Target, large ribosomal subunit protein bL17 from Buchnera aphidicola subsp. Baizongia pistaciae: MRHRKIGRRFNKSATHVKAMLKNMVCSLFRYEMIKTTVSKAKELRRVAEPLITCAKIDSVANRRLVFSRIRDNKIVFKLFRDLGPHFLGQFGGYTRILRCGFRSGDQAPMAYIQLINRVKNKKELVYKK

Starting antibody Fv: VH: QVQLQESGPGLVKPSETLSLTCTVSGFSLSDINMHWVRQAPGKGLEWLGVIFNEGGTYYNTPFTSRLTISVDTSKNQFSLKLSSVTAADTAVYYCARLLGGGPSHWGQGTLVTVSS VL: EIVLTQSPDFQSVTPKEKVTITCRASQAISKYVHWYQQKPDQSPKLLIKHSSELLSGIPSRFSGSGSGTDFTLTINSLEAEDAATYYCQQLVSKPVTFGQGTKLEIK

A model of the two together, with the target as the first chain:
Amino acid sequence: MRHRKIGRRFNKSATHVKAMLKNMVCSLFRYEMIKTTVSKAKELRRVAEPLITCAKIDSVANRRLVFSRIRDNKIVFKLFRDLGPHFLGQFGGYTRILRCGFRSGDQAPMAYIQLINRVKNKKELVYKK
Amino acid sequence: QVQLQESGPGLVKPSETLSLTCTVSGFSLSDINMHWVRQAPGKGLEWLGVIFNEGGTYYNTPFTSRLTISVDTSKNQFSLKLSSVTAADTAVYYCARLLGGGPSHWGQGTLVTVSS
Amino acid sequence: EIVLTQSPDFQSVTPKEKVTITCRASQAISKYVHWYQQKPDQSPKLLIKHSSELLSGIPSRFSGSGSGTDFTLTINSLEAEDAATYYCQQLVSKPVTFGQGTKLEIK
């Protein structure tokens, strides 16, 4: 009888996912729009939005907390000097997920995840409805 | 050019529902941020709540049981409903776009009087 | 909830004088206070964002300062058109809050 699989593979997979999400959070904050699977975009939102909320108040404690989650000083600086202040007056909902087809090969549903209200002031980015 | 205009009845009877509309132009409704603020005659500004992206709302604590804020993107309209009104709800009501990264925009305000 | 307390509630001032209005937050909010001017029968008008950033089109006699919990709006050489009520505001934490207002009148 073998119903239990105790897996170093689970632990390695969870560790690789956490490291991947940290890298993706940095990419989201750096580029403000990235493409990934729908499932990863949803998980990324769950990680990224609390960091923006934390960045609304620039304190030593909050900088340490964000740095513990994101080990990139340039991204921490951008969070506290730009992204946090940008989203004042809004209490969540800082990201949008836009589905954009399927990945060839494994047919994973794909999406863009973007920070909202970042391109509104640029005329060359006028959206046609 | 962002434009906001409140509209609704100027007189509402006690215990009824106050219903206001804010008609908007000059910004993309993919970037929703609309606050409602009121001001009783001769008094200060009182924040009521906000609607933001993905239909998120937050209501100020005294109003959580009576207040509904919504948006109809097909009509470029934001709505406020306040139920069970009393004379204490007599005020000028504003819709306002309050952005951390940009200027604020306010409607002209509409006076609502709660009287028998 | 972050309470904003303004001082004074009311001030009658002579033209050309320097006017100082204070706003104290119940919790530290970095520099993230906005200042509004409201004239009778008008909507609030944003003067200053983020404690000290003067909005385009606002006269240079207006200035702001402060960080943490203590913030100041200053009018250097008051003009008759500056008679209004002034409010501080924070958007950092829900609920959004305003100070109780400071009414300035001209002698």
């Amino acid at each position: 009888m073998r119903h239990r699989k105790i897996g170093r593979r689970f632990n390695k997979s969870a560790t690789h996912v956490k490291a991947m999400l940290k890298n993706m959070v940095c990419s989201l904050f750096r580029y403000e729009m990235i493409k990934t699977t729908v499932s990863k975009a949803k998980e990324l939102r769950r990680v990224a939005e609390p960091l923006i909320t934390c960045a609304k108040i620039d304190s030593v404690a909050n900088r340490r907390l964000v740095f513990s989650r994101i080990r990139d000083n340039k991204i921490v600086f951008k969070l506290f000097r730009d992204l946090g202040p940008h989203f004042l007056g809004q209490f969540g909902g800082y990201t949008r997920i836009l589905r954009c087809g399927f990945r060839s090969g494994d047919q994973a549903p794909m999406a863009y995840i973007q920070l909202i209200n970042r391109v509104k002031n640029k005329k060359e980015l006028v959206y046609k409805k | 050019q962002v434009q906001l205009q409140e509209s609704g009845p100027g007189l509402v009877k006690p215990s009824e529902t106050l219903s206001l509309t804010c008609t908007v132009s000059g910004f993309s409704l993919s970037d929703i941020n609309m606050h409602w603020v009121r001001q009783a005659p001769g008094k200060g500004l009182e924040w009521l709540g906000v609607i933001f992206n993905e239909g998120g709302t937050y209501y100020n604590t005294p109003f959580t049981s009576r207040l509904t804020i919504s948006v109809d993107t097909s009509k470029n309209q934001f709505s406020l409903k306040l139920s069970s009104v009393t004379a204490a709800d007599t005020a000028v009501y504003y819709c306002a776009r309050l952005l951390g990264g940009g200027p604020s925009h306010w409607g002209q305000g509409t006076l609502v009087t709660v009287s028998s | 909830e972050i309470v904003l307390t303004q001082s004074p509630d009311f001030q009658s001032v002579t033209p050309k004088e320097k006017v100082t209005i204070t706003c104290r937050a119940s919790q530290a909010i970095s520099k993230y206070v906005h200042w509004y001017q409201q004239k009778p029968d008008q909507s609030p008008k944003l003067l200053i964002k983020h404690s000290s950033e003067l909005l385009s089109g606002i006269p240079s006699r207006f200035s702001g300062s402060g960080s943490g919990t203590d913030f100041t709006l200053t009018i250097n050489s008051l003009e008759a058109e500056d008679a209004a009520t002034y409010y501080c505001q924070q958007l950092v934490s829900k609920p959004v809050t305003f100070g109780q207002g400071t009414k300035l009148e001209i002698k």

The site centres on a target loop running from L88 to G93, where hydrophobic side chains sit beside accessible backbone. Target I57 and D58 meet the light chain, while R96 and I116 meet the heavy chain. Numbering is sequential along each chain. Every structure and binding effect described here is computed, not measured.

## Variant 1

What does heavy-chain F52N, in CDR-H2, do to the starting design?

Result: Predicted affinity is higher, and this becomes the current lead. Phenylalanine rests against target Q90 and G92; asparagine keeps the G92 contact and hydrogen-bonds to the F91 backbone. Neighbouring heavy-chain N53 also gains a bond to the target T95 backbone. A small amide seems well suited to this exposed main chain.

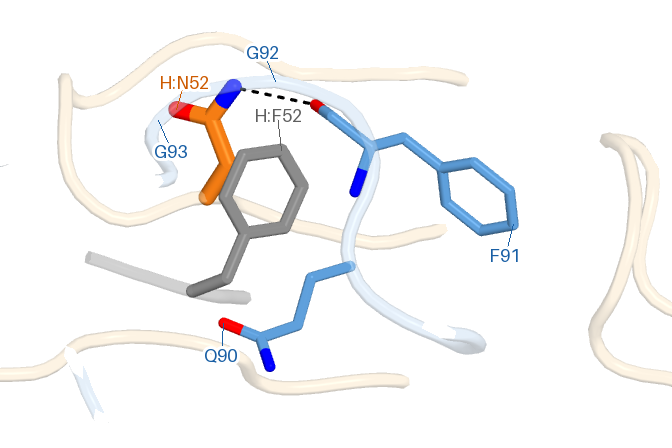
Heavy-chain F52N beside target Q90, F91, G92 and G93, with the old side chain gray, the new one orange and the target blue. The close-ups each come from a single predicted structure, whose polar contacts are dashed; the text goes by what most predictions agree on, which may be fewer bonds.

## Variant 2

How does heavy-chain L98D + light-chain K94M fare?

Result: Predicted affinity is far lower. In the current lead, heavy-chain L98 grazes target L88 and G89, and light-chain K94 lies against target F91. The variant cannot be placed reliably on the target, so its contacts offer no explanation.

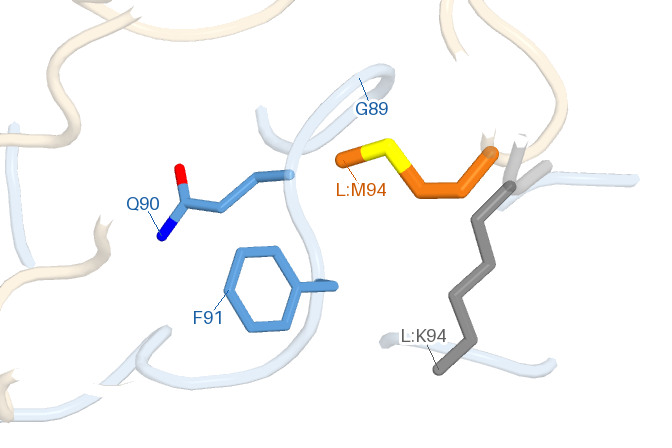
Light-chain K94M with target G89, Q90 and F91.

## Variant 3

What follows from heavy-chain E54S + G101Q + light-chain L91K?

Result: Predicted affinity falls steeply. Heavy-chain position 54 loses its salt bridge to target R45. Light-chain position 91 gives up both its contact with target L88 and its backbone bond to G89. These losses may outweigh the new glutamine's hydrogen bonds to target H86, though no substitution is isolated.

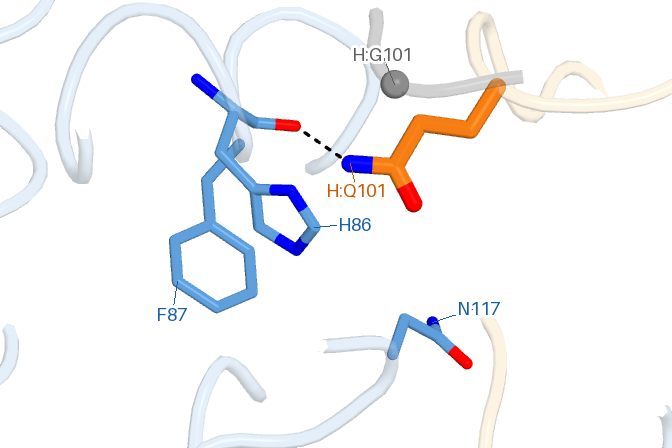
Heavy-chain G101Q with target H86, F87 and N117.

## Variant 4

What happens when CDR-H2 takes heavy-chain N52T + N53S?

Result: The pair gives much lower predicted affinity. Threonine lacks the bond to the target F91 backbone, while serine loses contact with target G93 and I116 and the bond to T95. Short hydroxyl side chains probably cannot reach where the amides do.

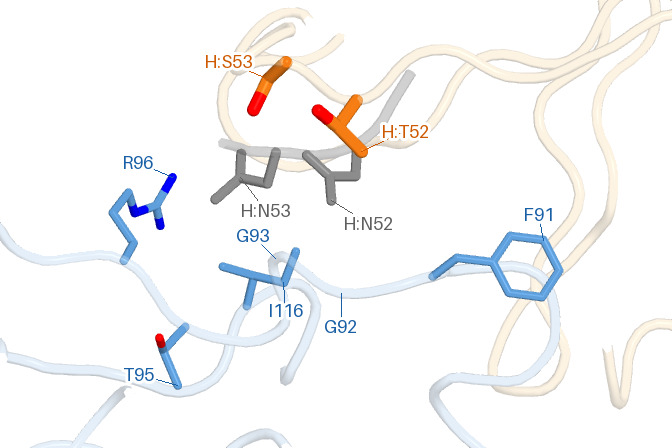
Heavy-chain N52T + N53S with target F91, G92, G93, T95, R96 and I116.

## Variant 5

How does heavy-chain Y58K, also in CDR-H2, compare?

Result: Predicted affinity is lower. Both side chains touch target F91, but a flexible, charged lysine may be a poorer neighbour for that ring. Heavy-chain E54 also loses its contact with target G93.

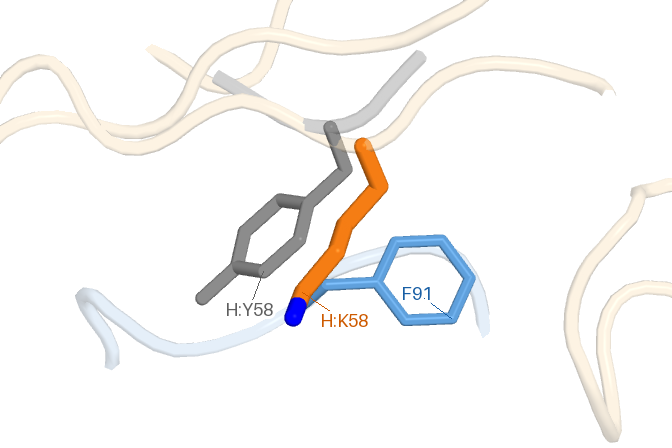
Heavy-chain Y58K with target F91.

## Variant 6

What does heavy-chain N52T do alone?

Result: It lowers predicted affinity. The bond from position 52 to the target F91 backbone disappears, and heavy-chain N53 lets go of target T95 and I116. New hydrogen bonds elsewhere apparently do not compensate. The drop is smaller than in variant 4, suggesting that N53S adds its own cost there.

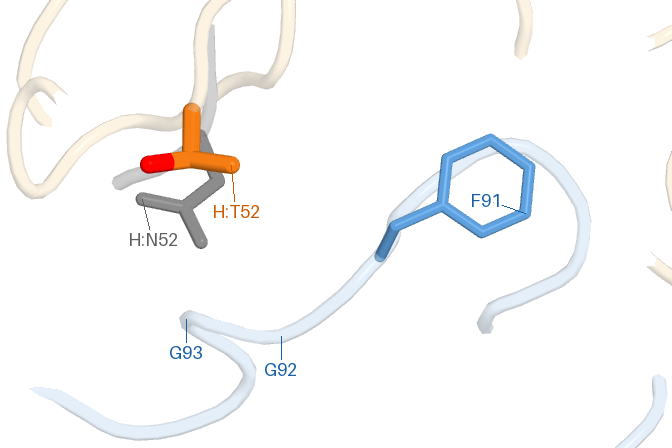
Heavy-chain N52T with target F91, G92 and G93.

## Variant 7

Where does heavy-chain S30T + Y58M + light-chain S93G rank?

Result: Its predicted affinity is lower than the current lead's. In CDR-H1, position 30 loses its backbone hydrogen bond to target R96. Methionine maintains tyrosine's contact with target F91, whereas glycine drops serine's faint one. Heavy-chain N52 and N53 lose contacts too, so the cost may be spread out.

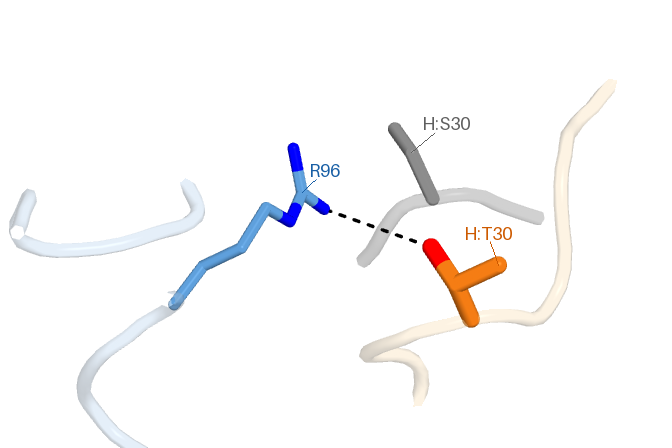
Heavy-chain S30T with target R96.

## Variant 8

What is the effect of heavy-chain E54R + light-chain Y32N?

Result: Predicted affinity goes down. Glutamate pairs with target R45 but sits near the like-charged E49; arginine reverses that arrangement and adds bonds to T95. In CDR-L1, asparagine trades contact with target P85 for a bond to the K56 backbone. Repulsion from R45 or the lost packing could be responsible.

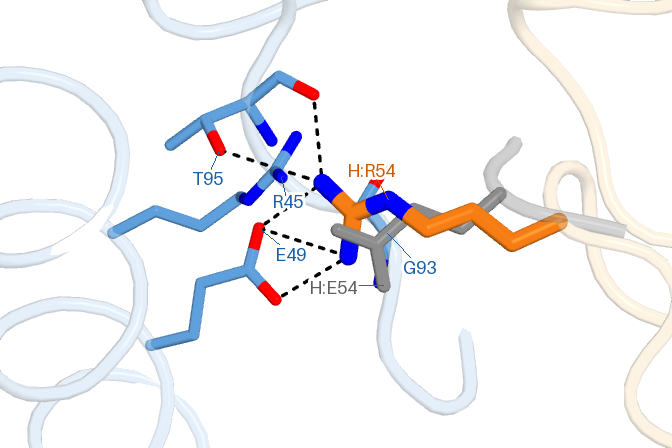
Heavy-chain E54R with target R45, E49, G93 and T95.

## Variant 9

How does the design respond to heavy-chain L99I + light-chain Y32W + S93T?

Result: Predicted affinity is higher, and all three substitutions enter the current lead. Tryptophan preserves tyrosine's packing against target P85 and L88 while bonding to the K56 backbone. Isoleucine loosens the contact with target Q90, and threonine only brushes I57 and F91. Tryptophan's mix of surface area and hydrogen bonding is a plausible contributor, but is not tested alone.

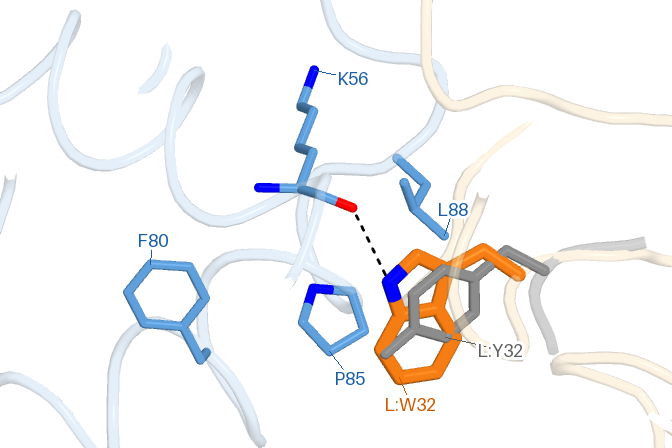
Light-chain Y32W with target K56, F80, P85 and L88.

## Variant 10

What comes of heavy-chain L98S + light-chain V92D?

Result: Predicted affinity is much lower, and no dependable bound structure emerges. In the current lead, light-chain V92 nestles against target K56, I57 and L88, and heavy-chain L98 skims L88 and G89. Polar replacements may suit these largely hydrophobic surroundings poorly.

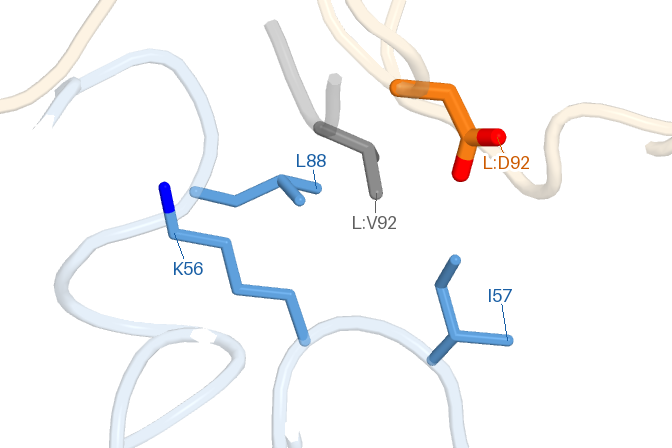
Light-chain V92D with target K56, I57 and L88.

## Variant 11

What about heavy-chain Y58H + light-chain W32A?

Result: The pair has higher predicted affinity and is carried into the current lead. Heavy-chain Y58 no longer holds a stable contact at this stage, whereas histidine bonds to the target F91 backbone. Alanine retains target L88 but gives up P85 and K56, and heavy-chain N33 gains a bond to the target G89 backbone. The added bonds to the central loop may outweigh the lost tryptophan contacts.

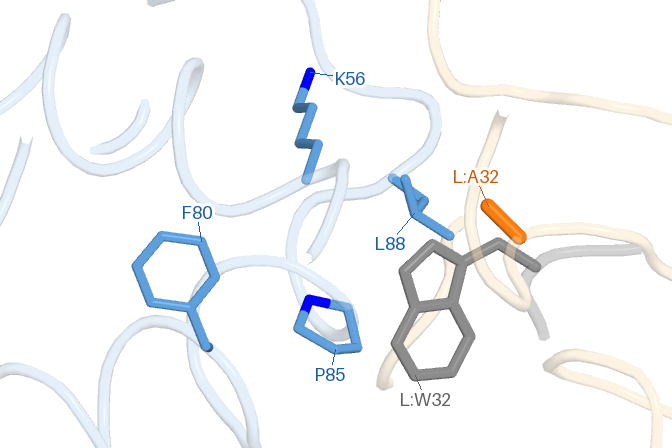
Light-chain W32A with target K56, F80, P85 and L88.

## Variant 12

What does heavy-chain G101H do in CDR-H3?

Result: Predicted affinity is about the same, so the current lead stays. Like glycine, histidine bonds to the target H86 backbone, and it also leans on H86 and N117. There seems to be room for a side chain, but the extra contact brings no clear benefit.

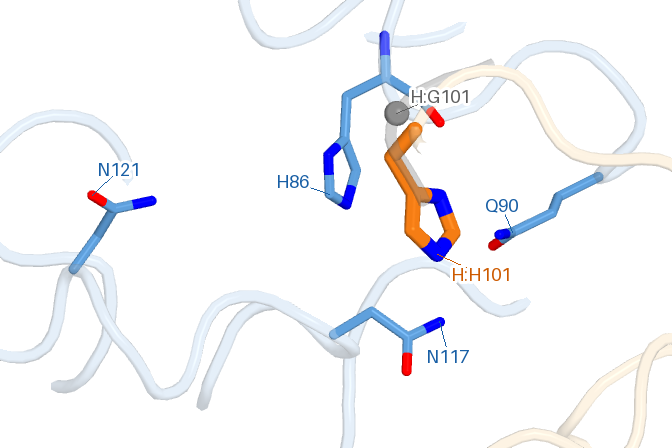
Heavy-chain G101H with target H86, Q90, N117 and N121.

## Variant 13

How does heavy-chain L98G + I99L + light-chain A28S perform?

Result: Predicted affinity comes out lower. Glycine removes the faint contacts with target L88 and G89, and position 99 now grazes N117 in place of H86, L88 and Q90. Light-chain position 28 still skims target I57. Heavy-chain G100 loses its backbone bond to target L88, suggesting that the preceding residues help shape CDR-H3.

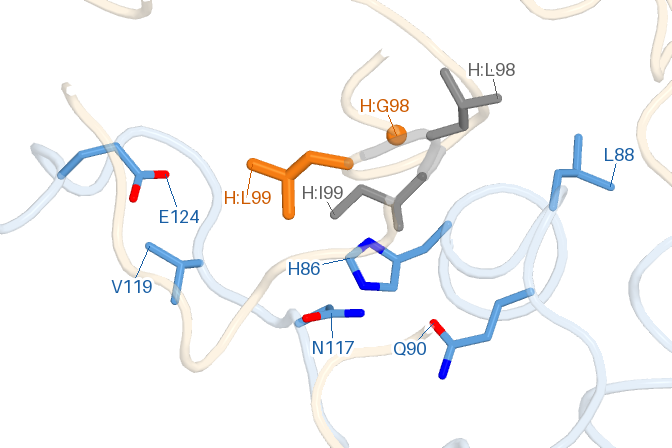
Heavy-chain L98G + I99L with target H86, L88, Q90, N117, V119 and E124.

## Variant 14

What is the outcome of light-chain S30N + L55E + L91M?

Result: Predicted affinity is essentially unchanged, and the substitutions are not kept. Methionine reproduces leucine's packing against target L88 and G89 and its backbone bond to G89, unlike the lysine of variant 3. Asparagine loses target I57 but retains the bond to the D58 backbone, while glutamate sheds only a marginal contact with E124.

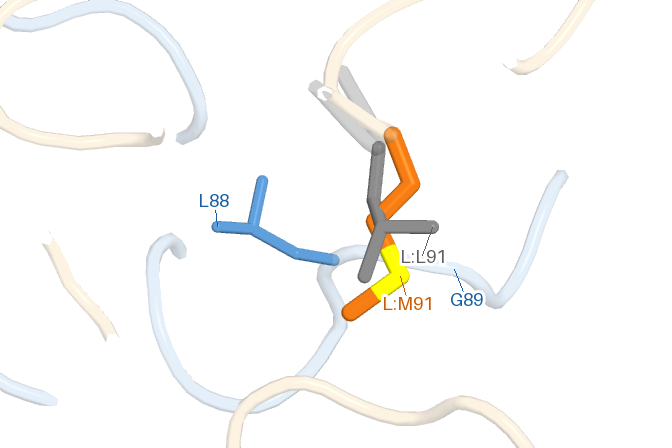
Light-chain L91M with target L88 and G89.

## Variant 15

What does light-chain A28S do by itself?

Result: Predicted affinity holds about level, and the current lead stands. Either residue only brushes target I57 from CDR-L1. This points to the heavy-chain pair as the likely source of the drop in variant 13.

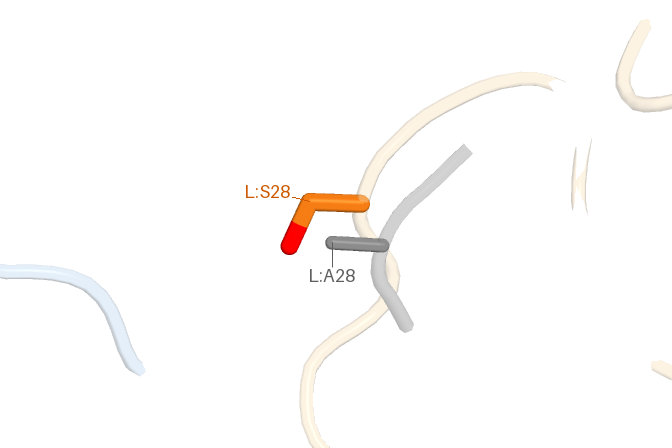
Light-chain A28S, with no target residue near enough to be drawn.

## Variant 16

How do two tyrosines, heavy-chain H58Y + light-chain A32Y, compare?

Result: They give lower predicted affinity. Heavy-chain position 58 loses its bond to the target F91 backbone, and heavy-chain V50 loses contact with F91. The light-chain tyrosine adds packing against target P85. As in variant 11, the backbone bond may matter more than bulk at position 32, although both positions again change together.

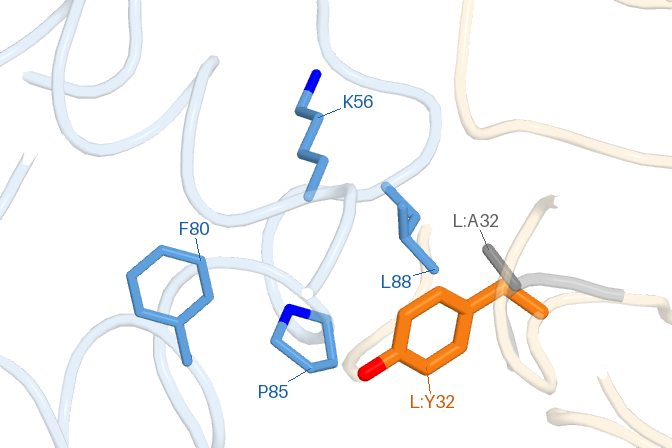
Light-chain A32Y with target K56, F80, P85 and L88.

## Variant 17

What happens with heavy-chain G101L + light-chain K94P?

Result: Predicted affinity drops sharply. Leucine touches target H86 without glycine's backbone bond, while proline keeps lysine's contact with F91. The binder shifts on the target, breaking the heavy-chain E54 salt bridge to R45 and the heavy-chain G100 bond to L88. Removing a glycine and adding a proline both restrict the backbone, which may distort the loops.

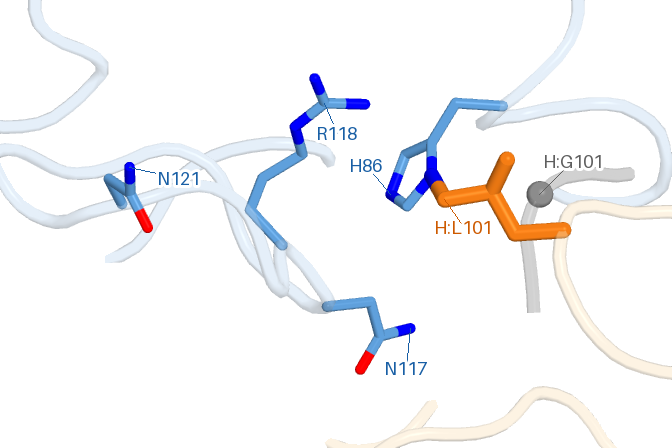
Heavy-chain G101L with target H86, N117, R118 and N121.

## The resulting design

The best design is variant 11, with far higher predicted affinity than the start and a confidently modelled interface. Relative to the start, it carries heavy-chain F52N + Y58H + L99I and light-chain Y32A + S93T.

Final sequence: VH: QVQLQESGPGLVKPSETLSLTCTVSGFSLSDINMHWVRQAPGKGLEWLGVINNEGGTHYNTPFTSRLTISVDTSKNQFSLKLSSVTAADTAVYYCARLIGGGPSHWGQGTLVTVSS VL: EIVLTQSPDFQSVTPKEKVTITCRASQAISKAVHWYQQKPDQSPKLLIKHSSELLSGIPSRFSGSGSGTDFTLTINSLEAEDAATYYCQQLVTKPVTFGQGTKLEIK

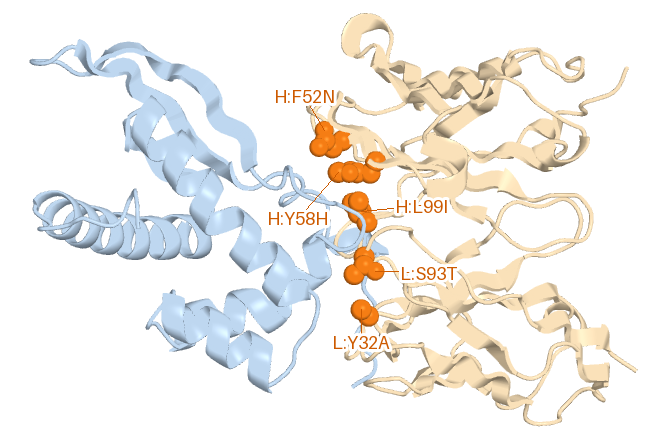
The whole final complex, with the target pale blue, the binder pale orange and the side chains that differ from the start as orange spheres.

## What this target wants

The predictions favor compact polar side chains facing the backbone of the target's central loop. Heavy-chain N33 and H35 bond to target G89, and heavy-chain H58 to F91. The clearest single preference is at heavy-chain position 52, where asparagine outranks both phenylalanine and threonine; asparagine also appears preferable to serine at 53.

Around those bonds, they favor nonpolar packing. Light-chain A32, L91 and V92 cover target L88, with methionine apparently tolerated at 91 and no large ring required at 32. Heavy-chain V50 and light-chain K94 and V96 surround target F91. Farther out, acidic heavy-chain D31 and E54 pair with target R96 and R45, and light-chain K49 with target E124.

In CDR-H3, the favored arrangement keeps heavy-chain L98 and the backbone bonds from G100 and G101 to target H86 and L88, though histidine is tolerated at 101. Lysine at heavy-chain 58 is disfavored on its own. On the less direct evidence of combined substitutions, the predictions also argue against replacing heavy-chain L98 or E54, placing charges at light-chain 91 or 92, and pairing leucine at heavy-chain 101 with proline at light-chain 94.